# Side-chain changes in a nanobody against a Saccharibacillus metallo-endopeptidase

The nanobody covered a mostly helical surface on its target, an ImmA/IrrE family metallo-endopeptidase from Saccharibacillus. The helices presented leucines and aromatic rings among polar and acidic side chains, and a neighbouring loop carried positive charges.

Target sequence: MNRILIERTINDVLTRSNSQIEVVLEHLFPGKRLIGGKYNLDENRITLYLGVLEQQCKLLFDSLEPFEEYVRVVLAHELGHAHDPELDYLSERLVNIRGKLSRTRVSLRLEENAWRYADDLLRRENPAIFDTIMGYSLSGYYELLPEYAHYAESAATTA

Starting nanobody sequence: QVQLVESGGGMVQPGGSLRLSCAASGFRIRLFFMSWVRRAPGKGPEWVSSIFIALGQELYADSVKGRFTISRDNAKNTLYLQMNSLKPEDTALYYCAKSGLLNPGDFDDWGQGTQVTVSS

Backbone model:
Amino acid sequence: MNRILIERTINDVLTRSNSQIEVVLEHLFPGKRLIGGKYNLDENRITLYLGVLEQQCKLLFDSLEPFEEYVRVVLAHELGHAHDPELDYLSERLVNIRGKLSRTRVSLRLEENAWRYADDLLRRENPAIFDTIMGYSLSGYYELLPEYAHYAESAATTA
Amino acid sequence: QVQLVESGGGMVQPGGSLRLSCAASGFRIRLFFMSWVRRAPGKGPEWVSSIFIALGQELYADSVKGRFTISRDNAKNTLYLQMNSLKPEDTALYYCAKSGLLNPGDFDDWGQGTQVTVSS
Repeated sequence: MNRILIERTINDVLTRSNSQIEVVLEHLFPGKRLIGGKYNLDENRITLYLGVLEQQCKLLFDSLEPFEEYVRVVLAHELGHAHDPELDYLSERLVNIRGKLSRTRVSLRLEENAWRYADDLLRRENPAIFDTIMGYSLSGYYELLPEYAHYAESAATTA
Repeated sequence: QVQLVESGGGMVQPGGSLRLSCAASGFRIRLFFMSWVRRAPGKGPEWVSSIFIALGQELYADSVKGRFTISRDNAKNTLYLQMNSLKPEDTALYYCAKSGLLNPGDFDDWGQGTQVTVSS
């Protein structure tokens, strides 16, 4: 992994989005989860977990050749959360919702908002890589929500 | 009700083999990143192996490459870890974990773990 190239990639995306958000690089997420990136609302900070991003890239693309673009897409997605005008409202709803399905529906809306922002920012440059990352990011929601059961089945059956 | 139940741990001599199982319910394992993670006494979690079942891609930590094999049975919705040529340093609590791509919190689940002890 070329740390200098990754830092340049991060700066390019921040410049393109006209963002002043702090981006912190870590190796692994503390704990047991495999999280590649996270936006912290209270601190207005994005953390990228480069070791996890490498694992995800290898699992999705069987190669690190697209790793720079993988990082670019993940960062754009996290910036989508940071620029989401519904973020405060939907985050407040998540604190108060008890049902698993209802929480999943709110989370899906947050993710769709973030991907819409990332799409506007980046997709036209590398649509195949972008669509792969977005599709597998969203497929878990379609698996768990009964209103999307047919879509999840179609998305999961890739040859 | 998402649930992950590990089994197959035990005590084994160095050079021995064990096969761990992780029975999953409430979701289809082939739609998620599935991982084995271990925790040795007095240490933090260490990633062991991952698979993205829909694409058949597998990854291993360097310390287990060539000795451990991750696999699955989609019909039984079960993840496996075949552990060969076991060493004392493989002694740990092993648990399976489920995660989504870029989806913090909502899809992360893990089991209670199964103990593997390699005594010399």

All structures and effects on binding described here were predicted by computation, not measured in a laboratory. Residues are numbered sequentially along each chain, not by an antibody scheme. Each variant was made from the running best, initially the starting design, and compared with it.

## 1. L55W

Binder Leu55, in CDR2, lay against target Leu60 and Tyr136. Replacing it with tryptophan was predicted to impair binding. The variant could not be placed reliably on the target, so its contacts were unknown, but the bulky indole may have fitted poorly where leucine had sat.

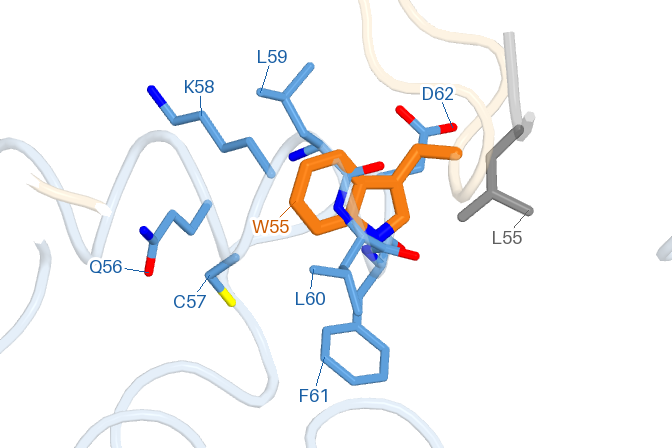
L55W is overlaid on the earlier pose near target Leu59, Leu60 and Phe61, with the old side chain gray, the new one orange and target residues blue. These views use one predicted model apiece and draw its polar contacts as dashes; only those that persist from model to model count as bonds in the text.

## 2. G100H

This change put histidine in place of binder Gly100, a CDR3 residue that only grazed target Leu34. It was predicted to destabilize the complex. No dependable model of the bound variant emerged, and the contacts did not explain the cost in this background.

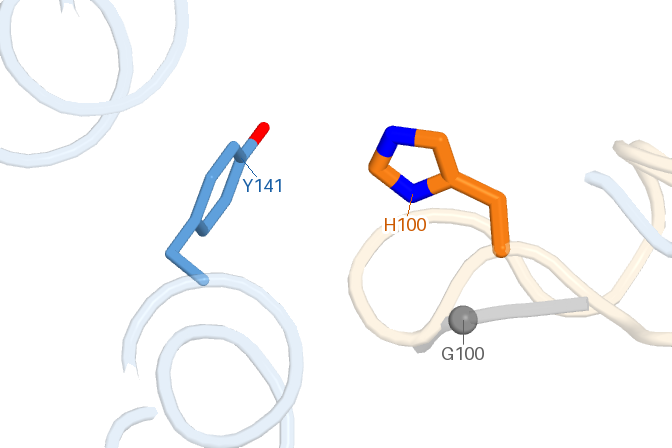
G100H is superimposed on the earlier pose beside target Tyr141.

## 3. R28H and Q57Y

Binder Arg28, in CDR1, rested against target Glu143, forming a salt bridge and a backbone hydrogen bond with it. Binder Gln57, in CDR2, touched target Leu59 and Asp62. Changing them to histidine and tyrosine, respectively, was predicted to be deleterious.

The resulting geometry was uncertain. A shorter, mostly uncharged histidine would probably lose the salt bridge, and tyrosine might crowd its neighbours, but neither change was tested alone.

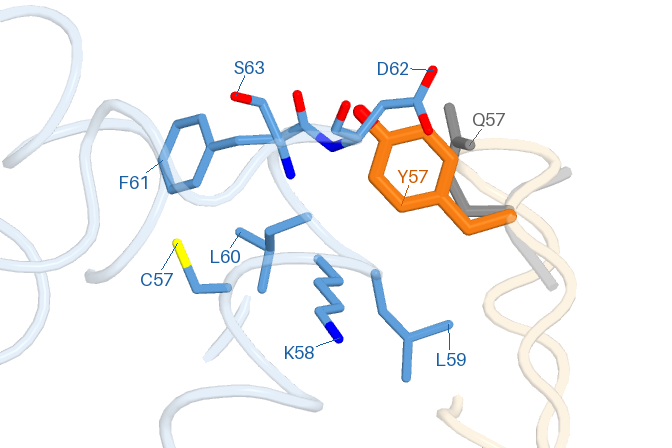
Q57Y is laid onto the earlier pose near target Leu59 and Asp62.

## 4. P104L

In CDR3, binder Pro104 contacted target Ile35. Leucine at this position was predicted to impair binding, and the variant had no trustworthy bound arrangement. Proline restricts the backbone, which may have helped the loop in this particular design.

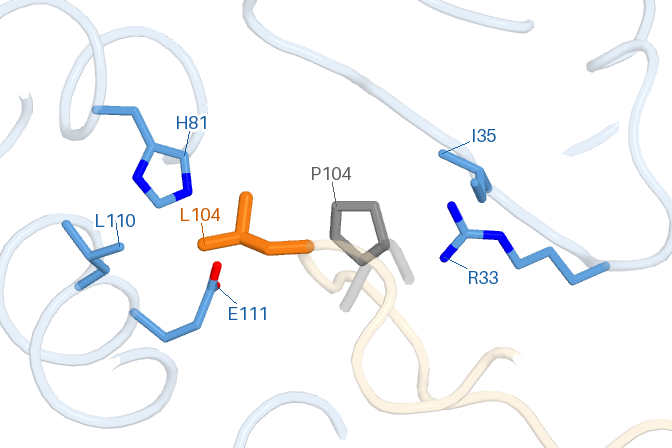
P104L is shown with target Arg33, Ile35 and Glu111.

## 5. L101I

Binder Leu101, also in CDR3, sat among target Gln56, Leu60, Ile133, Tyr136 and Ser137. Exchanging it for its isomer, isoleucine, was predicted to destabilize the complex. New contacts could not be assigned with confidence. Isoleucine is similarly hydrophobic but branches closer to the backbone, so side-chain shape probably mattered.

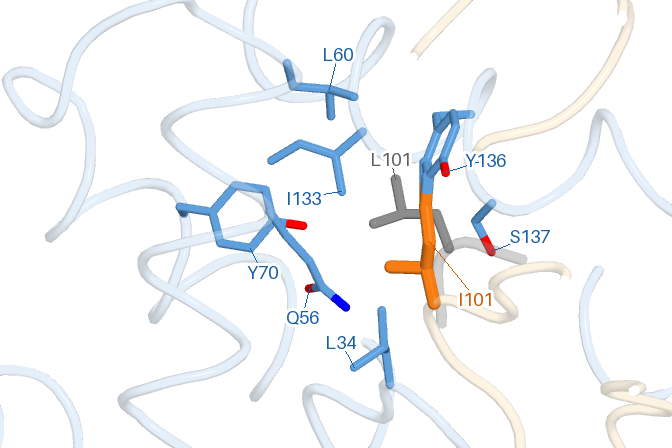
L101I appears among target Gln56, Leu60, Ile133, Tyr136 and Ser137.

## 6. Q57N

Binder Gln57, which touched target Leu59 and Asp62, was shortened by one methylene to asparagine. The change was predicted to improve binding, and this variant became the running best.

Asn57 kept both contacts and added a hydrogen bond to the backbone of target Leu59, while binder Phe33 lost contact with target Gln56. The shorter side chain probably held its amide at a better distance from the target backbone.

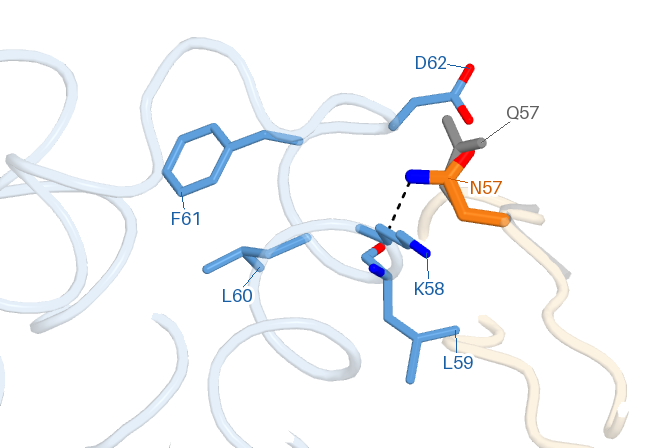
Q57N is shown beside the target segment from Lys58 to Asp62.

## 7. F52K

Lysine replaced binder Phe52, whose ring extended from CDR2 onto target Leu59, Leu60 and Tyr136. The complex was predicted to be strongly destabilized. No reliable bound structure was obtained, but a likely cause was the exchange of a nonpolar ring for a charge, which is costly to bury against hydrophobic residues.

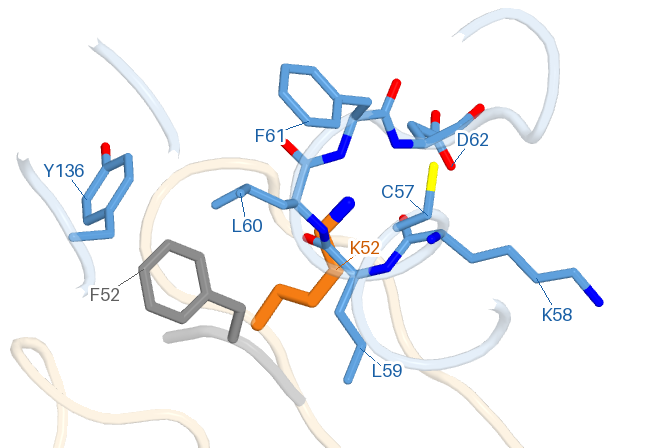
F52K is overlaid on the earlier pose with target Leu59, Leu60 and Tyr136.

## 8. D106S

In the running best, binder Asp106 of CDR3 formed hydrogen bonds with target Ser107 and Tyr141. Serine here was predicted to impair binding severely, and the variant's placement was unresolved. The longer, charged aspartate may have supported the loop's conformation as well as those bonds.

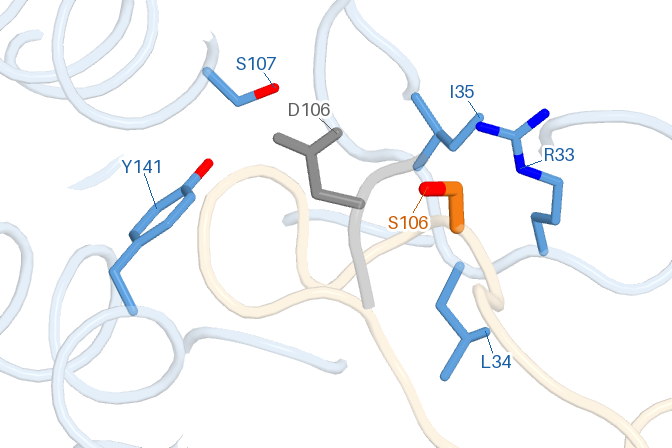
D106S is superimposed on the earlier pose near target Arg33, Ser107 and Tyr141.

## 9. L31R and N57L

Arginine replaced binder Leu31, a CDR1 residue lying against target Glu143. At the same time, leucine replaced binder Asn57, which touched target Asp62 and hydrogen-bonded to the backbone of target Leu59. Together they were predicted to be highly deleterious.

The model gave no dependable contacts. A leucine side chain cannot make asparagine's hydrogen bond, but the arginine could also have contributed to the loss.

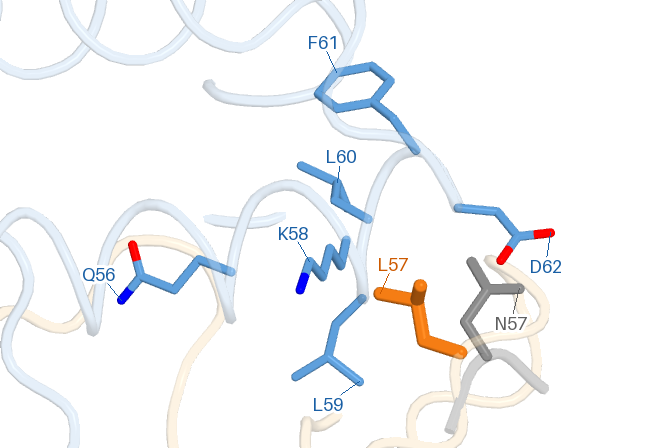
N57L is laid onto the earlier pose beside target Leu59 and Asp62.

## 10. L31Y

Binder Leu31, whose partner was target Glu143, was next changed to tyrosine. This was predicted to stabilize the complex, and the change was carried forward.

Tyr31 still touched target Glu143, reached Ala152 and Ala156, and hydrogen-bonded to the Ala152 backbone. Elsewhere, binder Phe32 gained contact with target Leu144, and binder Leu102 lost contact with target Ser137. The ring probably helped by covering surface that leucine could not reach.

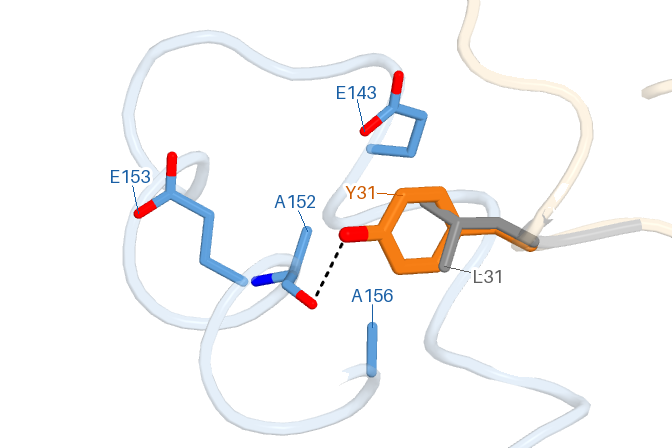
L31Y is shown with target Glu143, Ala152, Glu153 and Ala156.

## 11. G100H

Histidine was tried again at binder Gly100, which now had no consistent contact with the target. The change was predicted to be neutral and was not kept.

His100 lay against target Gly140 and Tyr141, while binder Phe107 lost those same contacts. Binder Asn103 also reached target Glu111, and binder Asp106 lost its hydrogen bond to target Ser107. Gains and losses may have cancelled. The contrast with variant 2 showed that a change's predicted effect could depend on the surrounding sequence.

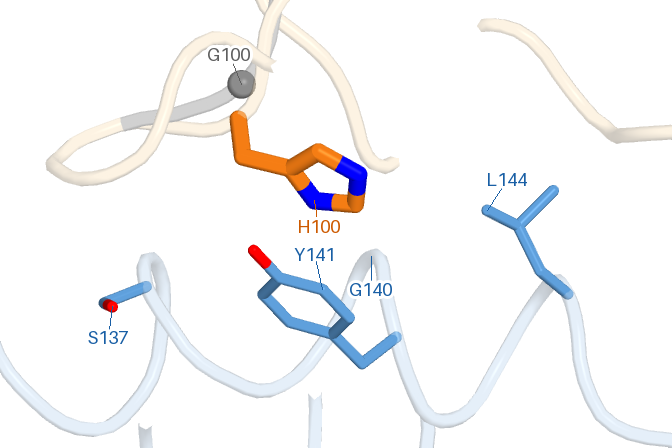
G100H appears beside target Ser137, Gly140, Tyr141 and Leu144.

## 12. A54V

Binder Ala54, in CDR2, only brushed target Tyr136. Enlarging it to valine was predicted to leave binding about the same, so alanine stayed. Val54 made fuller contact with the tyrosine, but the added nonpolar surface was apparently too small to matter.

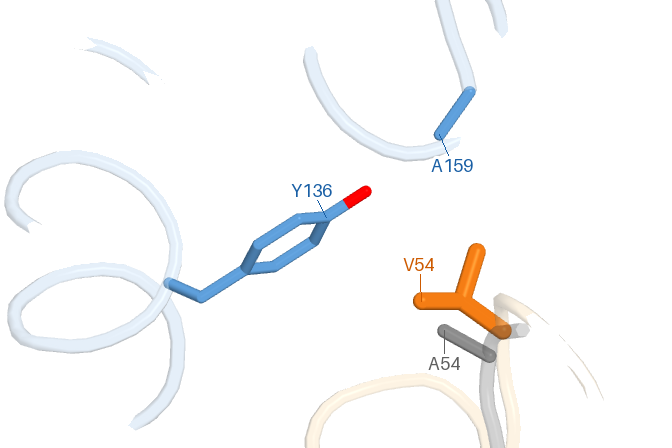
A54V is shown with target Tyr136 and Ala159.

## 13. Y31F

This change removed the hydroxyl from binder Tyr31, which touched target Glu143, Ala152 and Ala156 and hydrogen-bonded to the Ala152 backbone. The predicted effect was neutral, and the running best retained tyrosine.

Phe31 lost the hydrogen bond but kept the packing and also touched target Glu153. Binder Arg30 gained a salt bridge to that glutamate, while binder Leu101 lost a backbone hydrogen bond to target Ser137. The result suggested that the ring mattered more than the hydroxyl, although the new contacts could have compensated.

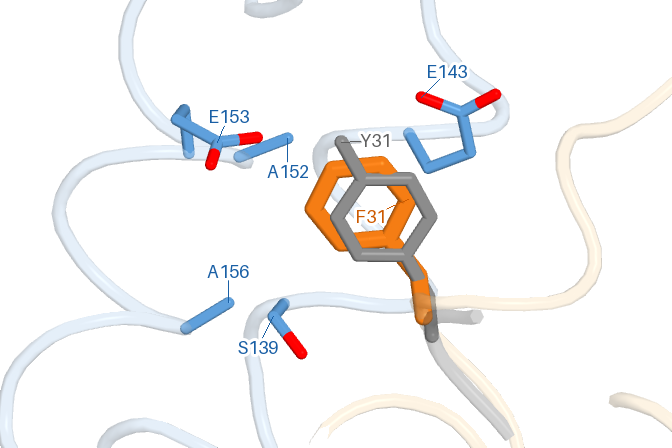
Y31F appears among target Glu143, Ala152, Glu153 and Ala156.

## 14. F33V

Binder Phe33, in CDR1, rested on target Leu59. The smaller valine was predicted to be beneficial, giving a new running best.

Val33 kept that contact, and the differences appeared in CDR3. Binder Leu101 gained a backbone hydrogen bond to target Gln56, giving up one to Ser137 along with its packing against Ile133 and Tyr136. Binder Leu102 regained contact with target Ser137. Removing the ring may have let CDR3 settle more favorably.

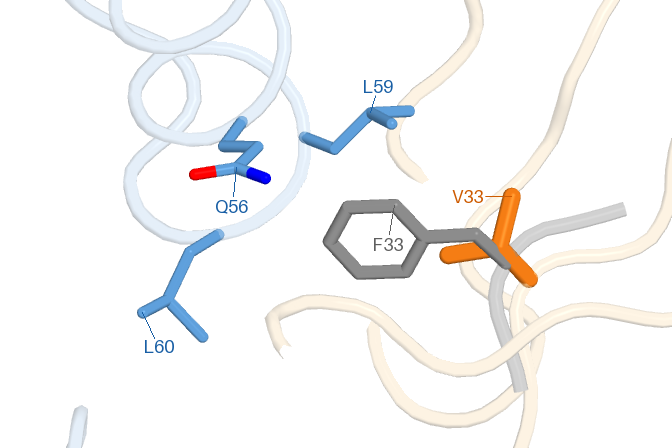
F33V is shown near target Gln56, Leu59 and Leu60.

## 15. R30Y and G100H

Neither binder Arg30 in CDR1 nor binder Gly100 in CDR3 had a persistent target contact. Changing them to tyrosine and histidine, respectively, was predicted to improve binding, and both changes entered the running best.

Tyr30 still had no regular partner, whereas His100 lay against target Gly140 and Tyr141. Binder Arg28 gained a salt bridge to target Glu153. Binder Leu101 and Phe107 lost packing against target Gln56 and Gly140, respectively, and binder Asp106 lost its hydrogen bond to target Tyr141.

The histidine's packing or the added salt bridge may have helped. However, neither change was tested alone in this background, so neither could be given the credit.

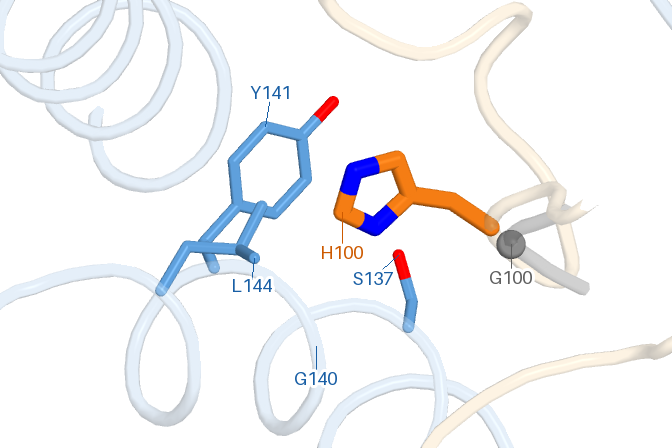
G100H is shown with target Gly140 and Tyr141, along with Ser137 and Leu144.

## 16. P104L

Binder Pro104 still touched target Ile35 when it was again changed to leucine. The variant was predicted to bind about as well as the running best, and proline was retained.

Leu104 contacted target Leu34, Gln56 and Leu59 and formed a backbone-to-backbone hydrogen bond with Leu34. Binder Leu102 gained a backbone hydrogen bond to target Gln56, and binder Asp106 a salt bridge to target Arg33, but binder Arg28 lost its bridge to target Glu153. The new contacts may have offset both that loss and the cost of removing proline seen in variant 4.

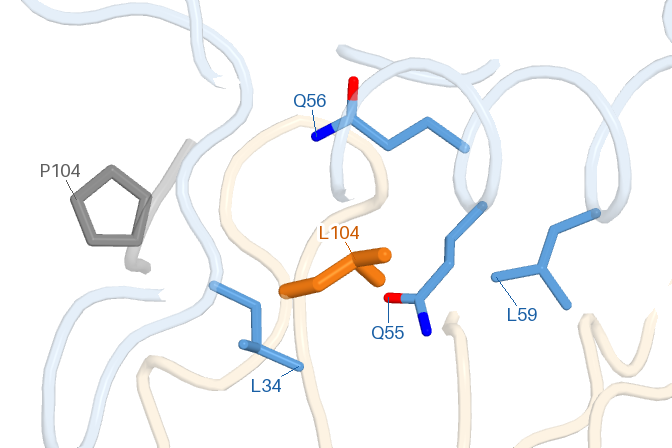
P104L is shown near target Leu34, Gln56 and Leu59, with the old binder laid onto the new pose.

## What the predictions favored

The best design overall was variant 15, which carried R30Y, L31Y, F33V, Q57N and G100H. It was predicted to bind far better than the starting design, and its interface was modelled with confidence.

Final nanobody sequence: QVQLVESGGGMVQPGGSLRLSCAASGFRIYYFVMSWVRRAPGKGPEWVSSIFIALGNELYADSVKGRFTISRDNAKNTLYLQMNSLKPEDTALYYCAKSHLLNPGDFDDWGQGTQVTVSS

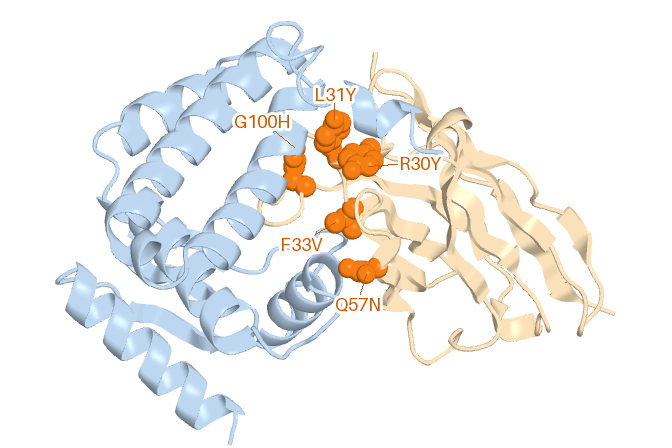
The whole final complex is shown with the target pale blue, the binder pale orange and the side chains that differ from the start as orange spheres.

Over target Leu59, Leu60 and Tyr136, the predictions favored nonpolar side chains of a particular shape: binder Phe52, Leu55 and Leu101, with valine preferred to phenylalanine at binder position 33. Beside this patch they favored a short amide, binder Asn57, that could hydrogen-bond to the target backbone.

Around target Glu143 and Ala152, they favored an aromatic ring at binder position 31, with or without a hydroxyl. Binder Arg28 supplied a positive charge for target Glu143 and Glu153, and binder His100 covered target Gly140 and Tyr141, although neither had a benefit shown in isolation. Binder Phe32, Leu59, Leu102 and Asn103 also contributed contacts but were never varied.

The predictions argued most strongly against lysine at binder position 52 and serine at 106, even though Asp106 had no steady target contact in the final model. They also disfavored tryptophan at 55, isoleucine at 101, and the pairs R28H with Q57Y and L31R with N57L. At binder positions 100 and 104, the predicted effect depended on the rest of the sequence, and new contacts did not always bring a predicted gain.